Researcher: The target is the ferredoxin subunit of 3-phenylpropionate dioxygenase from Actinomycetes. Where does our 71-residue minibinder sit on it?

Target sequence: MATEGTIREVGEDLVLVELAGRKVLVSARCPHRQGKLKFAHLDGGRMRITCPLHYSTFDLGTGERTAGPACDPLRIVDTLPAQDAAETGRTGA

Starting binder: PSEEEVEQSIRYIETILRMLVRRDPNDPEIRSLVREFRRIRREIEAGEYSFEEAMRLLEDLNEKSVREIQQ

Modelled complex:
């Protein structure tokens, strides 16, 4: 059980991945055979997401497939970079 | 609904809005969403809503923001 990050469904078609201080909005369905990425495995060291159906694995920075069956890249809708330490807490109040 | 759920919803909406502003900071639809978010957040912090009311307002705002980011 990986606990490095979180995946939250956002609307019907997207998930928000929070991993290694970054936030990545991606398609909710794996491009291989529509596996639900809400249940994906995350690797924070390599910034990768793995669909649980056939283990298609994608780079969260580019969407490129890095392992598993051949398929289209994962659609990256948007990304927020890692937050600077100086920005920590300014919106919490 | 709990205070923690309200705070989590605020953080998620803020994340989506930050993405939208980075795309097009001058878009009047995005500006309108940011103004609505700031108003609702201020009213929640002032104690103007029960947690149930706050979550209803935040859910509506989330739906608008998610629709916008998928354009």
């Amino acid at each position: 059980m990986a606990t490095e990050g979180t995946i939250r469904e956002v609307g019907e078609d997207l998930v928000l991945v929070e991993l290694a201080g970054r936030k990545v909005l991606v398609s909710a369905r794996c491009p291989h055979r529509q596996g639900k990425l809400k249940f994906a495995h995350l690797d924070g060291g390599r910034m990768r997401i793995t669909c649980p159906l056939h283990y298609s694995t994608f780079d969260l920075g580019t969407g490129e497939r890095t392992a598993g069956p051949a398929c289209d890249p994962l659609r990256i809708v948007d990304t927020l970079p890692a937050q600077d330490a100086a920005e920590t807490g300014r919106t919490g109040a | 609904p709990s205070e923690e759920e309200v705070e989590q919803s605020i953080r998620y909406i803020e994340t989506i809005l930050r993405m939208l502003v980075r795309r097009d900071p001058n878009d009047p639809e995005i500006r309108s969403l940011v103004r609505e978010f700031r108003r609702i957040r201020r009213e929640i912090e002032a104690g103007e809503y029960s947690f149930e009311e706050a979550m209803r307002l935040l859910e509506d705002l989330n739906e608008k923001s998610v629709r916008e980011i998928q354009q």

Modeller: Its first and third helices lie against the target's strands, where Val10, Leu14, Leu16, Leu25 and Leu80 offer a hydrophobic surface alongside charged Arg8, Lys23 and Asp78. Every structure and outcome here is computed, and none is measured.

Researcher: The first candidate makes the replacements Y12E and R18M in the binder's first helix. Tyr12 rests against target Arg8, while Arg18 touches target Leu80 near Lys23. Would switching improve our starting design?

Modeller: Yes, a large predicted improvement, making this the working design. Glu12 forms a salt bridge with target Arg8 and touches Val10, while Met18 keeps the contact with target Leu80. Binder Gln70 gains a hydrogen bond to target Arg75, though binder Thr15 loses one to target Lys23. Pairing opposite charges and removing a repulsion could both contribute.

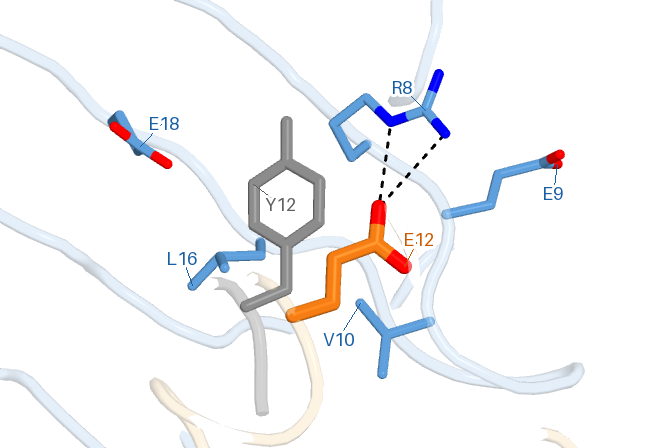
Y12E, with the old side chain gray, the new one orange, and target Arg8, Val10 and Leu16 blue. Only one of the repeated predictions is pictured each time, with dashes for its possible hydrogen bonds; only those that persist from model to model count as bonds in the text.

Researcher: E12H and Q70W replace that glutamate and the third-helix glutamine touching target Leu14 and Arg75. Can I order this without worrying about losing binding?

Modeller: No, predicted binding drops sharply, and the binder has no reliable placement. Losing the salt bridge or crowding the site with tryptophan could be responsible.

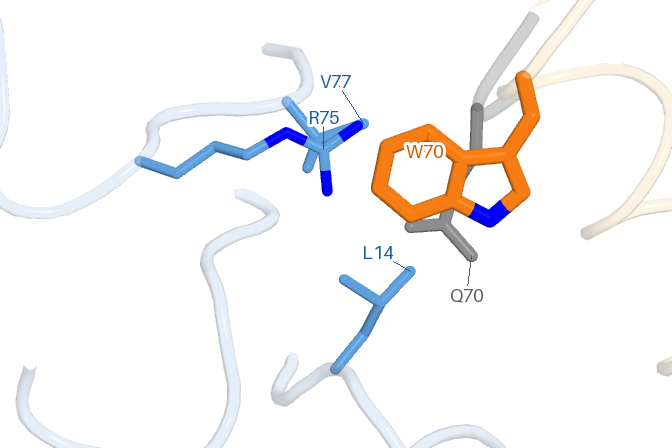
Q70W, overlaid on the earlier design's pose, with target Leu14, Arg75 and Val77.

Researcher: Binder Gln8 touches target Arg8, and Ile69, in the third helix, meets target Leu25 and Val77. How would you classify the effect of Q8E with I69V?

Modeller: Predicted binding is essentially unchanged, so neither is kept. Glu8 adds a salt bridge to target Arg8, and the smaller valine reaches both of isoleucine's partners. The replacements may each be neutral, or may offset one another.

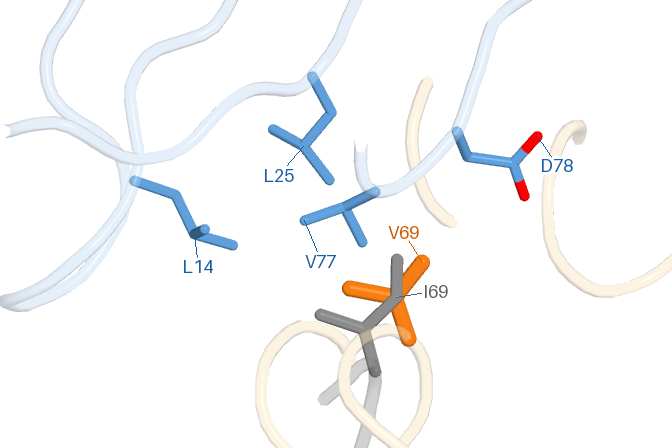
I69V beside target Leu14, Leu25 and Val77.

Researcher: Binder Arg22 lies against target Pro81, and Ile69 against target Leu25 and Val77. Weaker or stronger with R22H and I69L?

Modeller: Much weaker in the prediction, with no dependable pose. Histidine has less reach than arginine, and leucine branches differently from isoleucine, so either might spoil the fit.

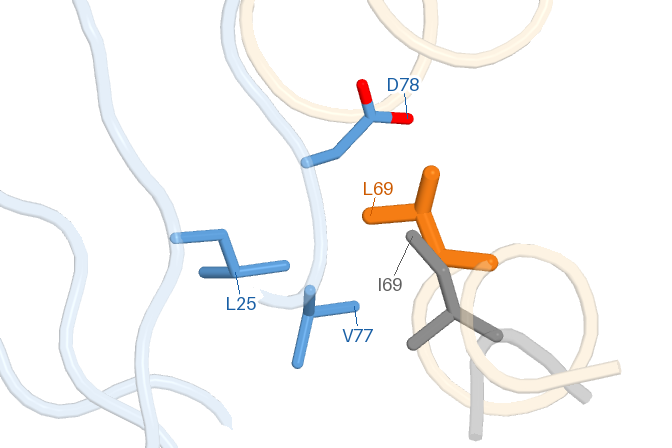
I69L with target Leu25, Val77 and Asp78.

Researcher: Are Q8Y and T15W likely to hurt? In the first helix, Gln8 contacts target Arg8, and Thr15 sits against target Leu16 and Lys23.

Modeller: Yes, they are predicted to hurt badly, leaving the binding arrangement uncertain. Both introduce bulky rings, and tryptophan may not fit threonine's space, though its effect isn't isolated.

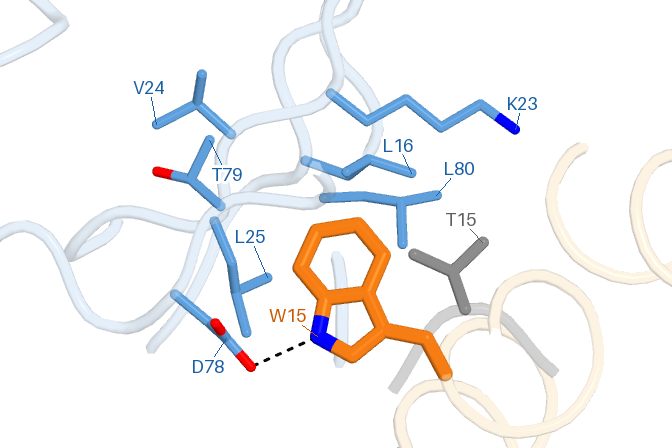
T15W among target Leu16, Lys23, Leu25 and Leu80.

Researcher: Binder Glu12 pairs with target Arg8. Binder Arg23 pairs with target Asp78 and hydrogen-bonds to the Val77 backbone. Is E12R with R23K predicted to improve on the working design?

Modeller: No, it is a big step backward, without a trustworthy pose. Arg12 would probably repel target Arg8, and lysine may not reproduce arginine's spread of hydrogen bonds.

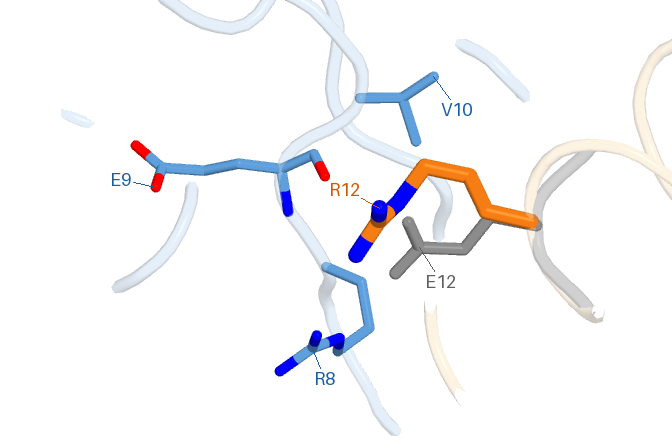
E12R, superimposed on the earlier design's pose, near target Arg8, Glu9 and Val10.

Researcher: In the first helix, Met19 nestles among target Leu25, Asp78, Thr79 and Leu80. Binder Gln70 meets target Leu14 and Arg75. Would adopting M19T and Q70A improve our hit?

Modeller: No, a major predicted setback, with no clear docking position. Both side chains shrink, probably leaving methionine's space underfilled and removing glutamine's hydrogen bond.

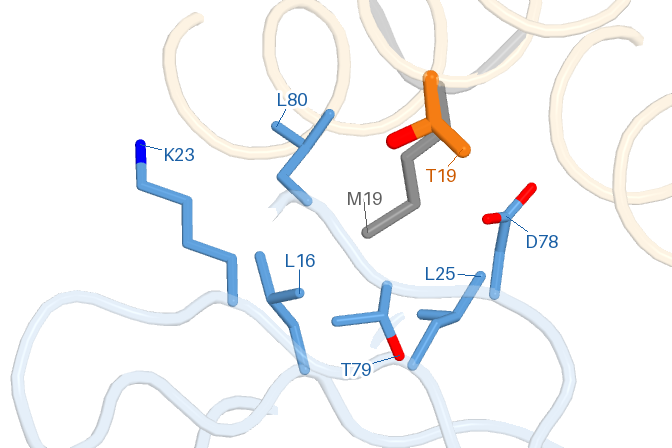
M19T, laid over the earlier design's pose, with target Leu25, Asp78, Thr79 and Leu80.

Researcher: M19K and Q70F alter those same contacts. Can I order them and expect to keep binding?

Modeller: No, computed binding falls steeply, and the complex is again uncertain. Lysine has methionine's length but would bring charge between target leucines, while phenylalanine cannot supply glutamine's hydrogen bond. Either could account for it.

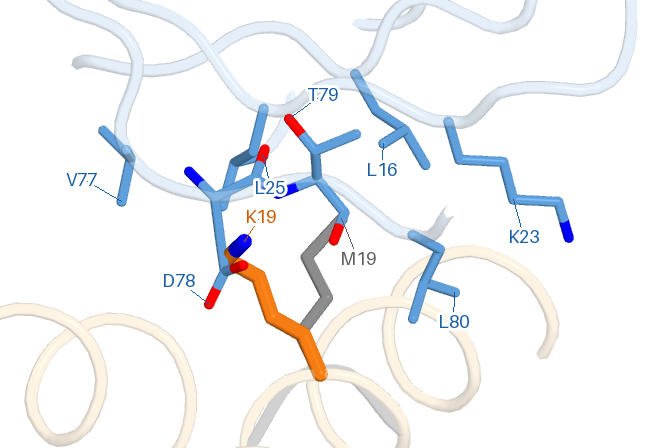
M19K, overlaid on the earlier design's pose, near target Lys23, Leu25 and Leu80.

Researcher: Binder Glu12 contacts target Arg8 and Val10, while its helix neighbour Glu14 has no steady partner. With E12D and E14N, is binding increased, decreased or unchanged?

Modeller: Greatly increased in the prediction, so this becomes the working design. Asp12 keeps both partners despite lying near negatively charged target Glu18. Asn14 hydrogen-bonds to the backbone of target Thr88, and binder Thr15 regains its bond to target Lys23. The shorter acid may seat the helix better, but the credit cannot be divided.

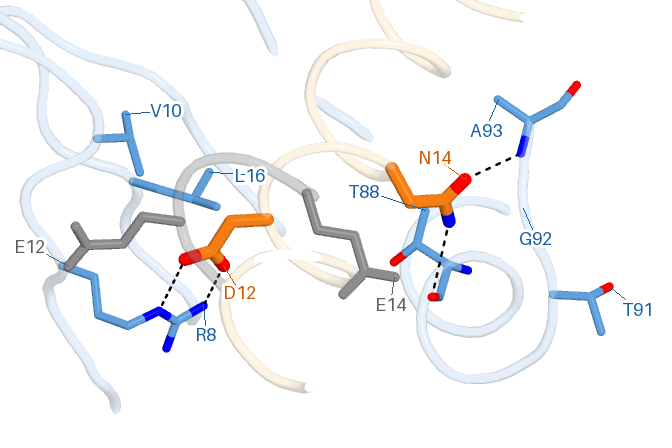
E12D and E14N with target Arg8, Val10 and Thr88.

Researcher: Binder Arg11 has no steady contact, and Val66, in the third helix, only grazes target Val10 and Leu14. Weaker or stronger with R11S and V66L?

Modeller: Neither, by prediction, so the working design stands. Leu66 rests against target Val10, and Ser11 still has no regular partner. Extra packing here appears to add little.

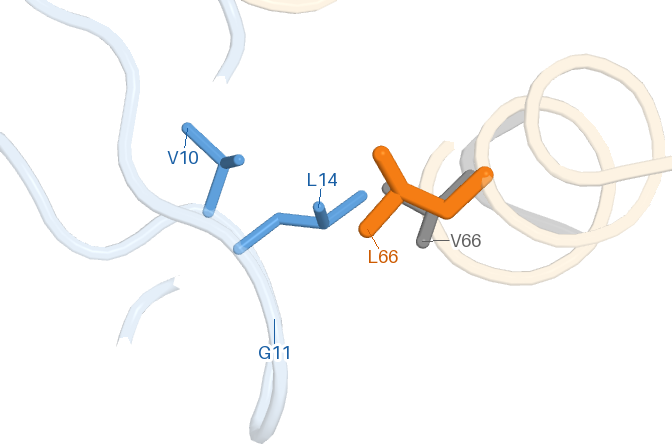
V66L beside target Val10, Gly11 and Leu14.

Researcher: Binder Thr15 touches target Leu16 and bonds to Lys23. Binder Arg22 touches target Pro81 and now pairs with Asp84. Would T15P with R22L harm the interaction?

Modeller: Yes, considerable harm is predicted. Both new residues keep the packing, but the hydrogen bond and salt bridge disappear, and binder Asp12 and Asn14 lose contact with target Val10 and Thr88, respectively. Proline may also distort the helix, since it lacks a backbone amide hydrogen.

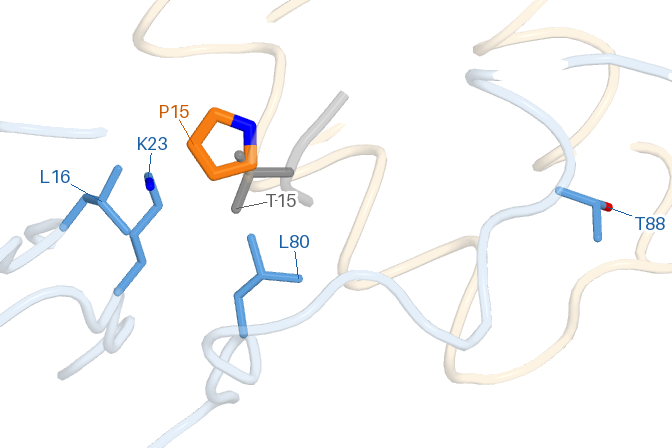
T15P with target Leu16, Lys23, Leu80 and Thr88.

Researcher: Binder Ile69 covers target Leu25 and Val77, and Gln70 meets target Leu14 and Arg75. Is I69T with Q70D a predicted improvement?

Modeller: No, a long step backward, with no convincing placement. Threonine would bring a hydroxyl onto a hydrophobic patch, and aspartate may be too short to reach target Arg75 despite its complementary charge.

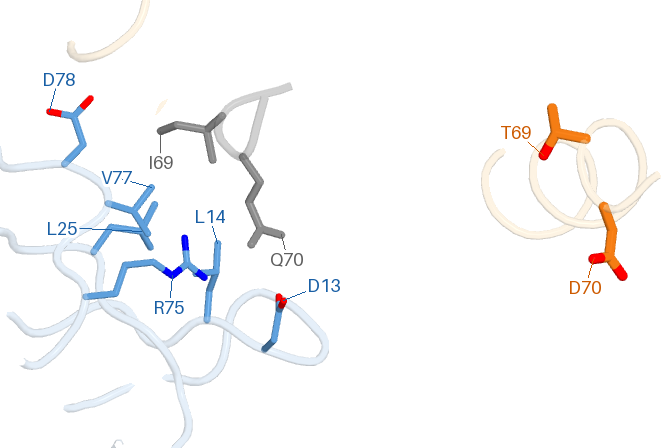
I69T and Q70D, superimposed on the earlier design's pose, with target Leu14, Leu25, Arg75 and Val77.

Researcher: Binder Thr15 contacts target Leu16 and Lys23, while binder Ile16 touches target Val10. Would moving to T15M and I16L improve our hit?

Modeller: No, a large modelled setback. Met15 additionally reaches target Glu18 and Leu80 but loses the hydrogen bond, and the new leucine shifts to target Leu25. Binder Asn14 and Met18 both let go of target Thr88, suggesting that the helix sits differently.

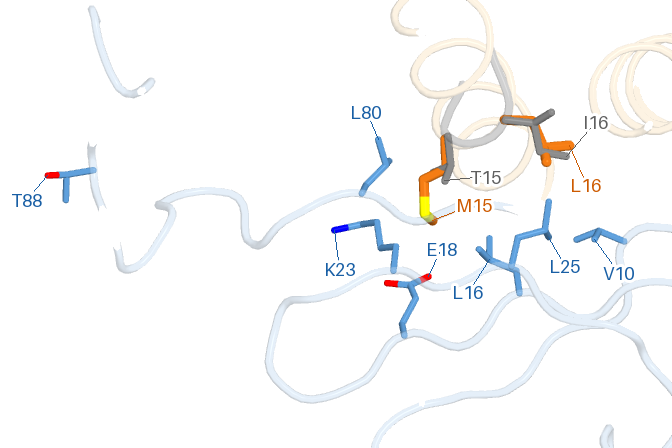
T15M and I16L among target Val10, Leu16, Glu18, Lys23, Leu25 and Leu80.

Researcher: Binder Asn14 bonds to target Thr88, and Met18 lies against target Leu80 and Thr88. Can I order N14K with M18S without losing binding?

Modeller: Yes, binding is expected to hold steady, though neither is carried forward. Lys14 brushes target Ala93, Ser18 still touches target Leu80, and binder Arg22 loses its salt bridge. That bridge and the target Thr88 contacts therefore look dispensable.

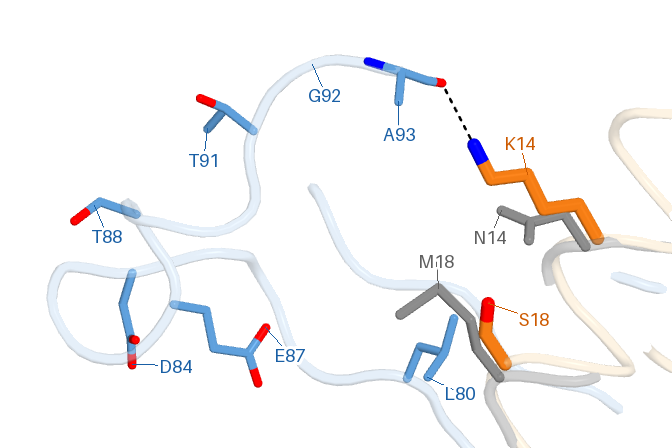
M18S and N14K near target Leu80, Thr88 and Ala93.

Researcher: M18I changes the same methionine, and V34S changes a second-helix valine with no steady target contact. How do you classify this candidate?

Modeller: Unchanged in predicted binding, so it isn't adopted. Ile18 keeps target Leu80 and Thr88, while Ser34 stays out of the interface. Binder Arg22 picks up target Leu80, and binder Asn14 loses its hydrogen bond. Position 18 seems to accept several shapes.

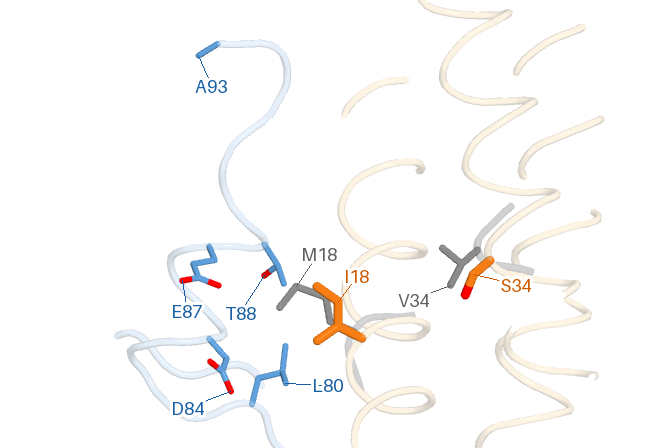
M18I and V34S with target Leu80, Asp84 and Thr88.

Researcher: Binder Asp12 pairs with target Arg8, and both it and binder Ile16 touch target Val10. Weaker or stronger with D12G and I16S?

Modeller: Far weaker as modelled, with no reliable arrangement. The likely costs are the missing charge, reduced hydrophobic cover and glycine's tendency to loosen helices.

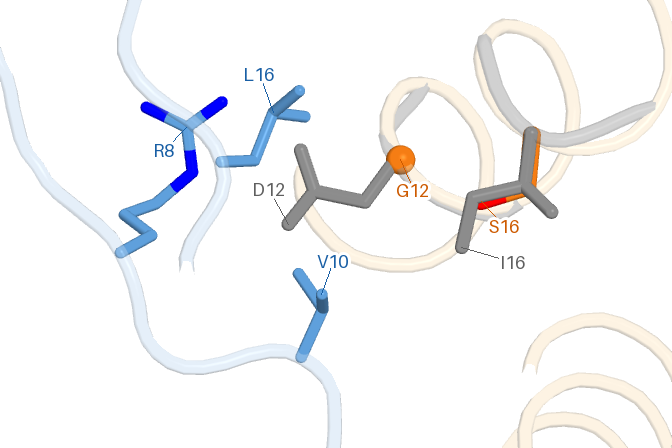
D12G and I16S, laid over the earlier design's pose, with target Arg8, Val10 and Leu16.

Researcher: Binder Gln8 touches target Arg8, and Arg23 holds target Asp78 and the Val77 backbone. Is Q8T with R23N likely to hurt?

Modeller: Yes, predicted binding suffers greatly. Thr8 keeps its partner, but Asn23 offers only a hydrogen bond to target Asp78, and binder Arg22 leaves target Pro81. Losing arginine's charge and reach at position 23 is a plausible cause.

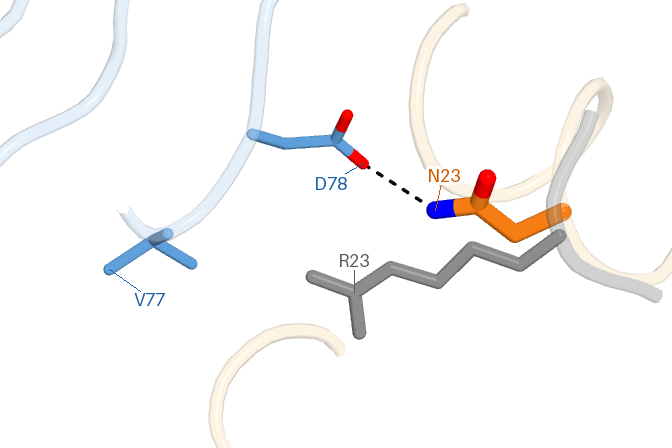
R23N beside target Val77 and Asp78.

Researcher: In the third helix, Glu53 has no steady partner, while Ile69 meets target Leu25 and Val77. Is E53R with I69V predicted to beat the working design?

Modeller: No, it falls far behind, and its placement is uncertain. The contacts don't explain this. I69V is tolerated alongside Q8E in the earlier design, so the charge reversal or the different background may matter.

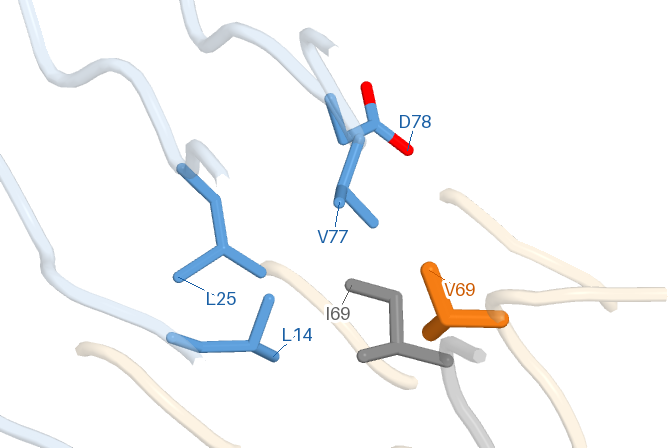
I69V, overlaid on the earlier design's pose, with target Leu14, Leu25 and Val77.

Researcher: Binder Met18 contacts target Leu80 and Thr88, and Arg38, in the second helix, skims target Ala93. Would taking M18Y and R38L improve our hit?

Modeller: No, a large predicted setback. Tyr18 keeps both partners, Leu38 has no steady one, and binder Arg22 loses target Pro81. Binder Asp12 and Val66 gain packing against target Arg8 and Leu14, respectively. The ring may shift the helix, but the contacts give no clear explanation.

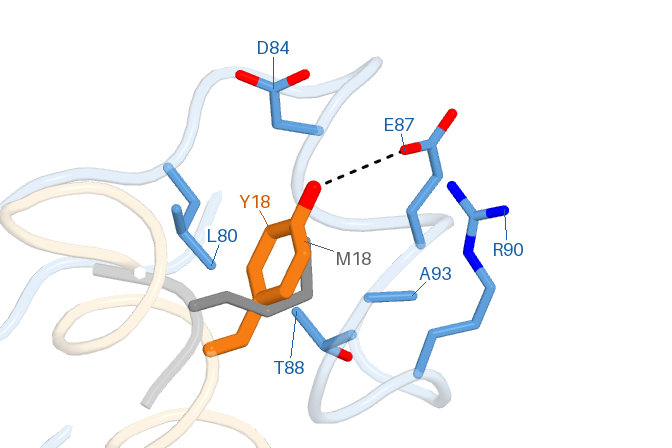
M18Y among target Leu80, Asp84, Glu87 and Thr88.

Researcher: Which design comes out best overall?

Modeller: The one carrying Y12D, E14N and R18M relative to the start. It is predicted to bind far better, with a confidently modelled interface.

Final binder: PSEEEVEQSIRDINTILMMLVRRDPNDPEIRSLVREFRRIRREIEAGEYSFEEAMRLLEDLNEKSVREIQQ

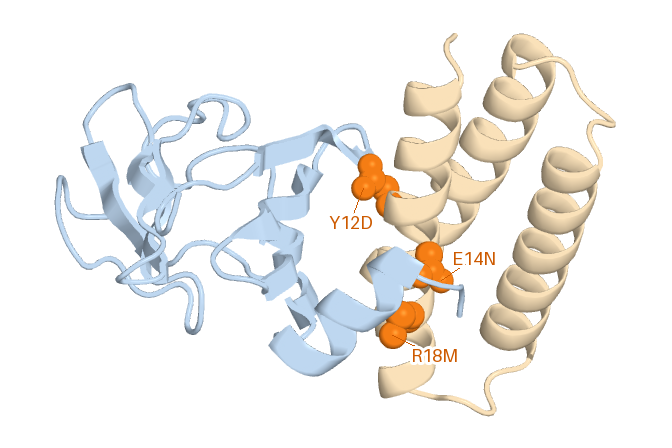
The whole final complex, with the target pale blue, the binder pale orange, and side chains that differ from the start as orange spheres.

Researcher: What does this target want from a binder?

Modeller: The predictions favor hydrophobic packing flanked by complementary charges, though paired replacements leave individual roles inferred. On the first helix, that means an acid at position 12 for target Arg8, with aspartate alongside Asn14 faring best, and Arg23 for target Asp78 and the Val77 backbone. Between them, they favor compact Thr15 against target Leu16 and Lys23, Ile16 on target Val10, Met19 between target Leu25 and Leu80, and Arg22 on target Pro81. On the third helix, they favor Ile69 over target Leu25 and Val77, and Gln70 bonding to target Arg75.

Binder positions 11, 14, 34 and 66 appear more forgiving, and position 18 accepts uncharged methionine, isoleucine or serine. The predictions argue against candidates that remove the acid at 12, put proline or bulk at 15, place a ring at 18, shorten or charge Met19, or give up Arg23 or Gln70.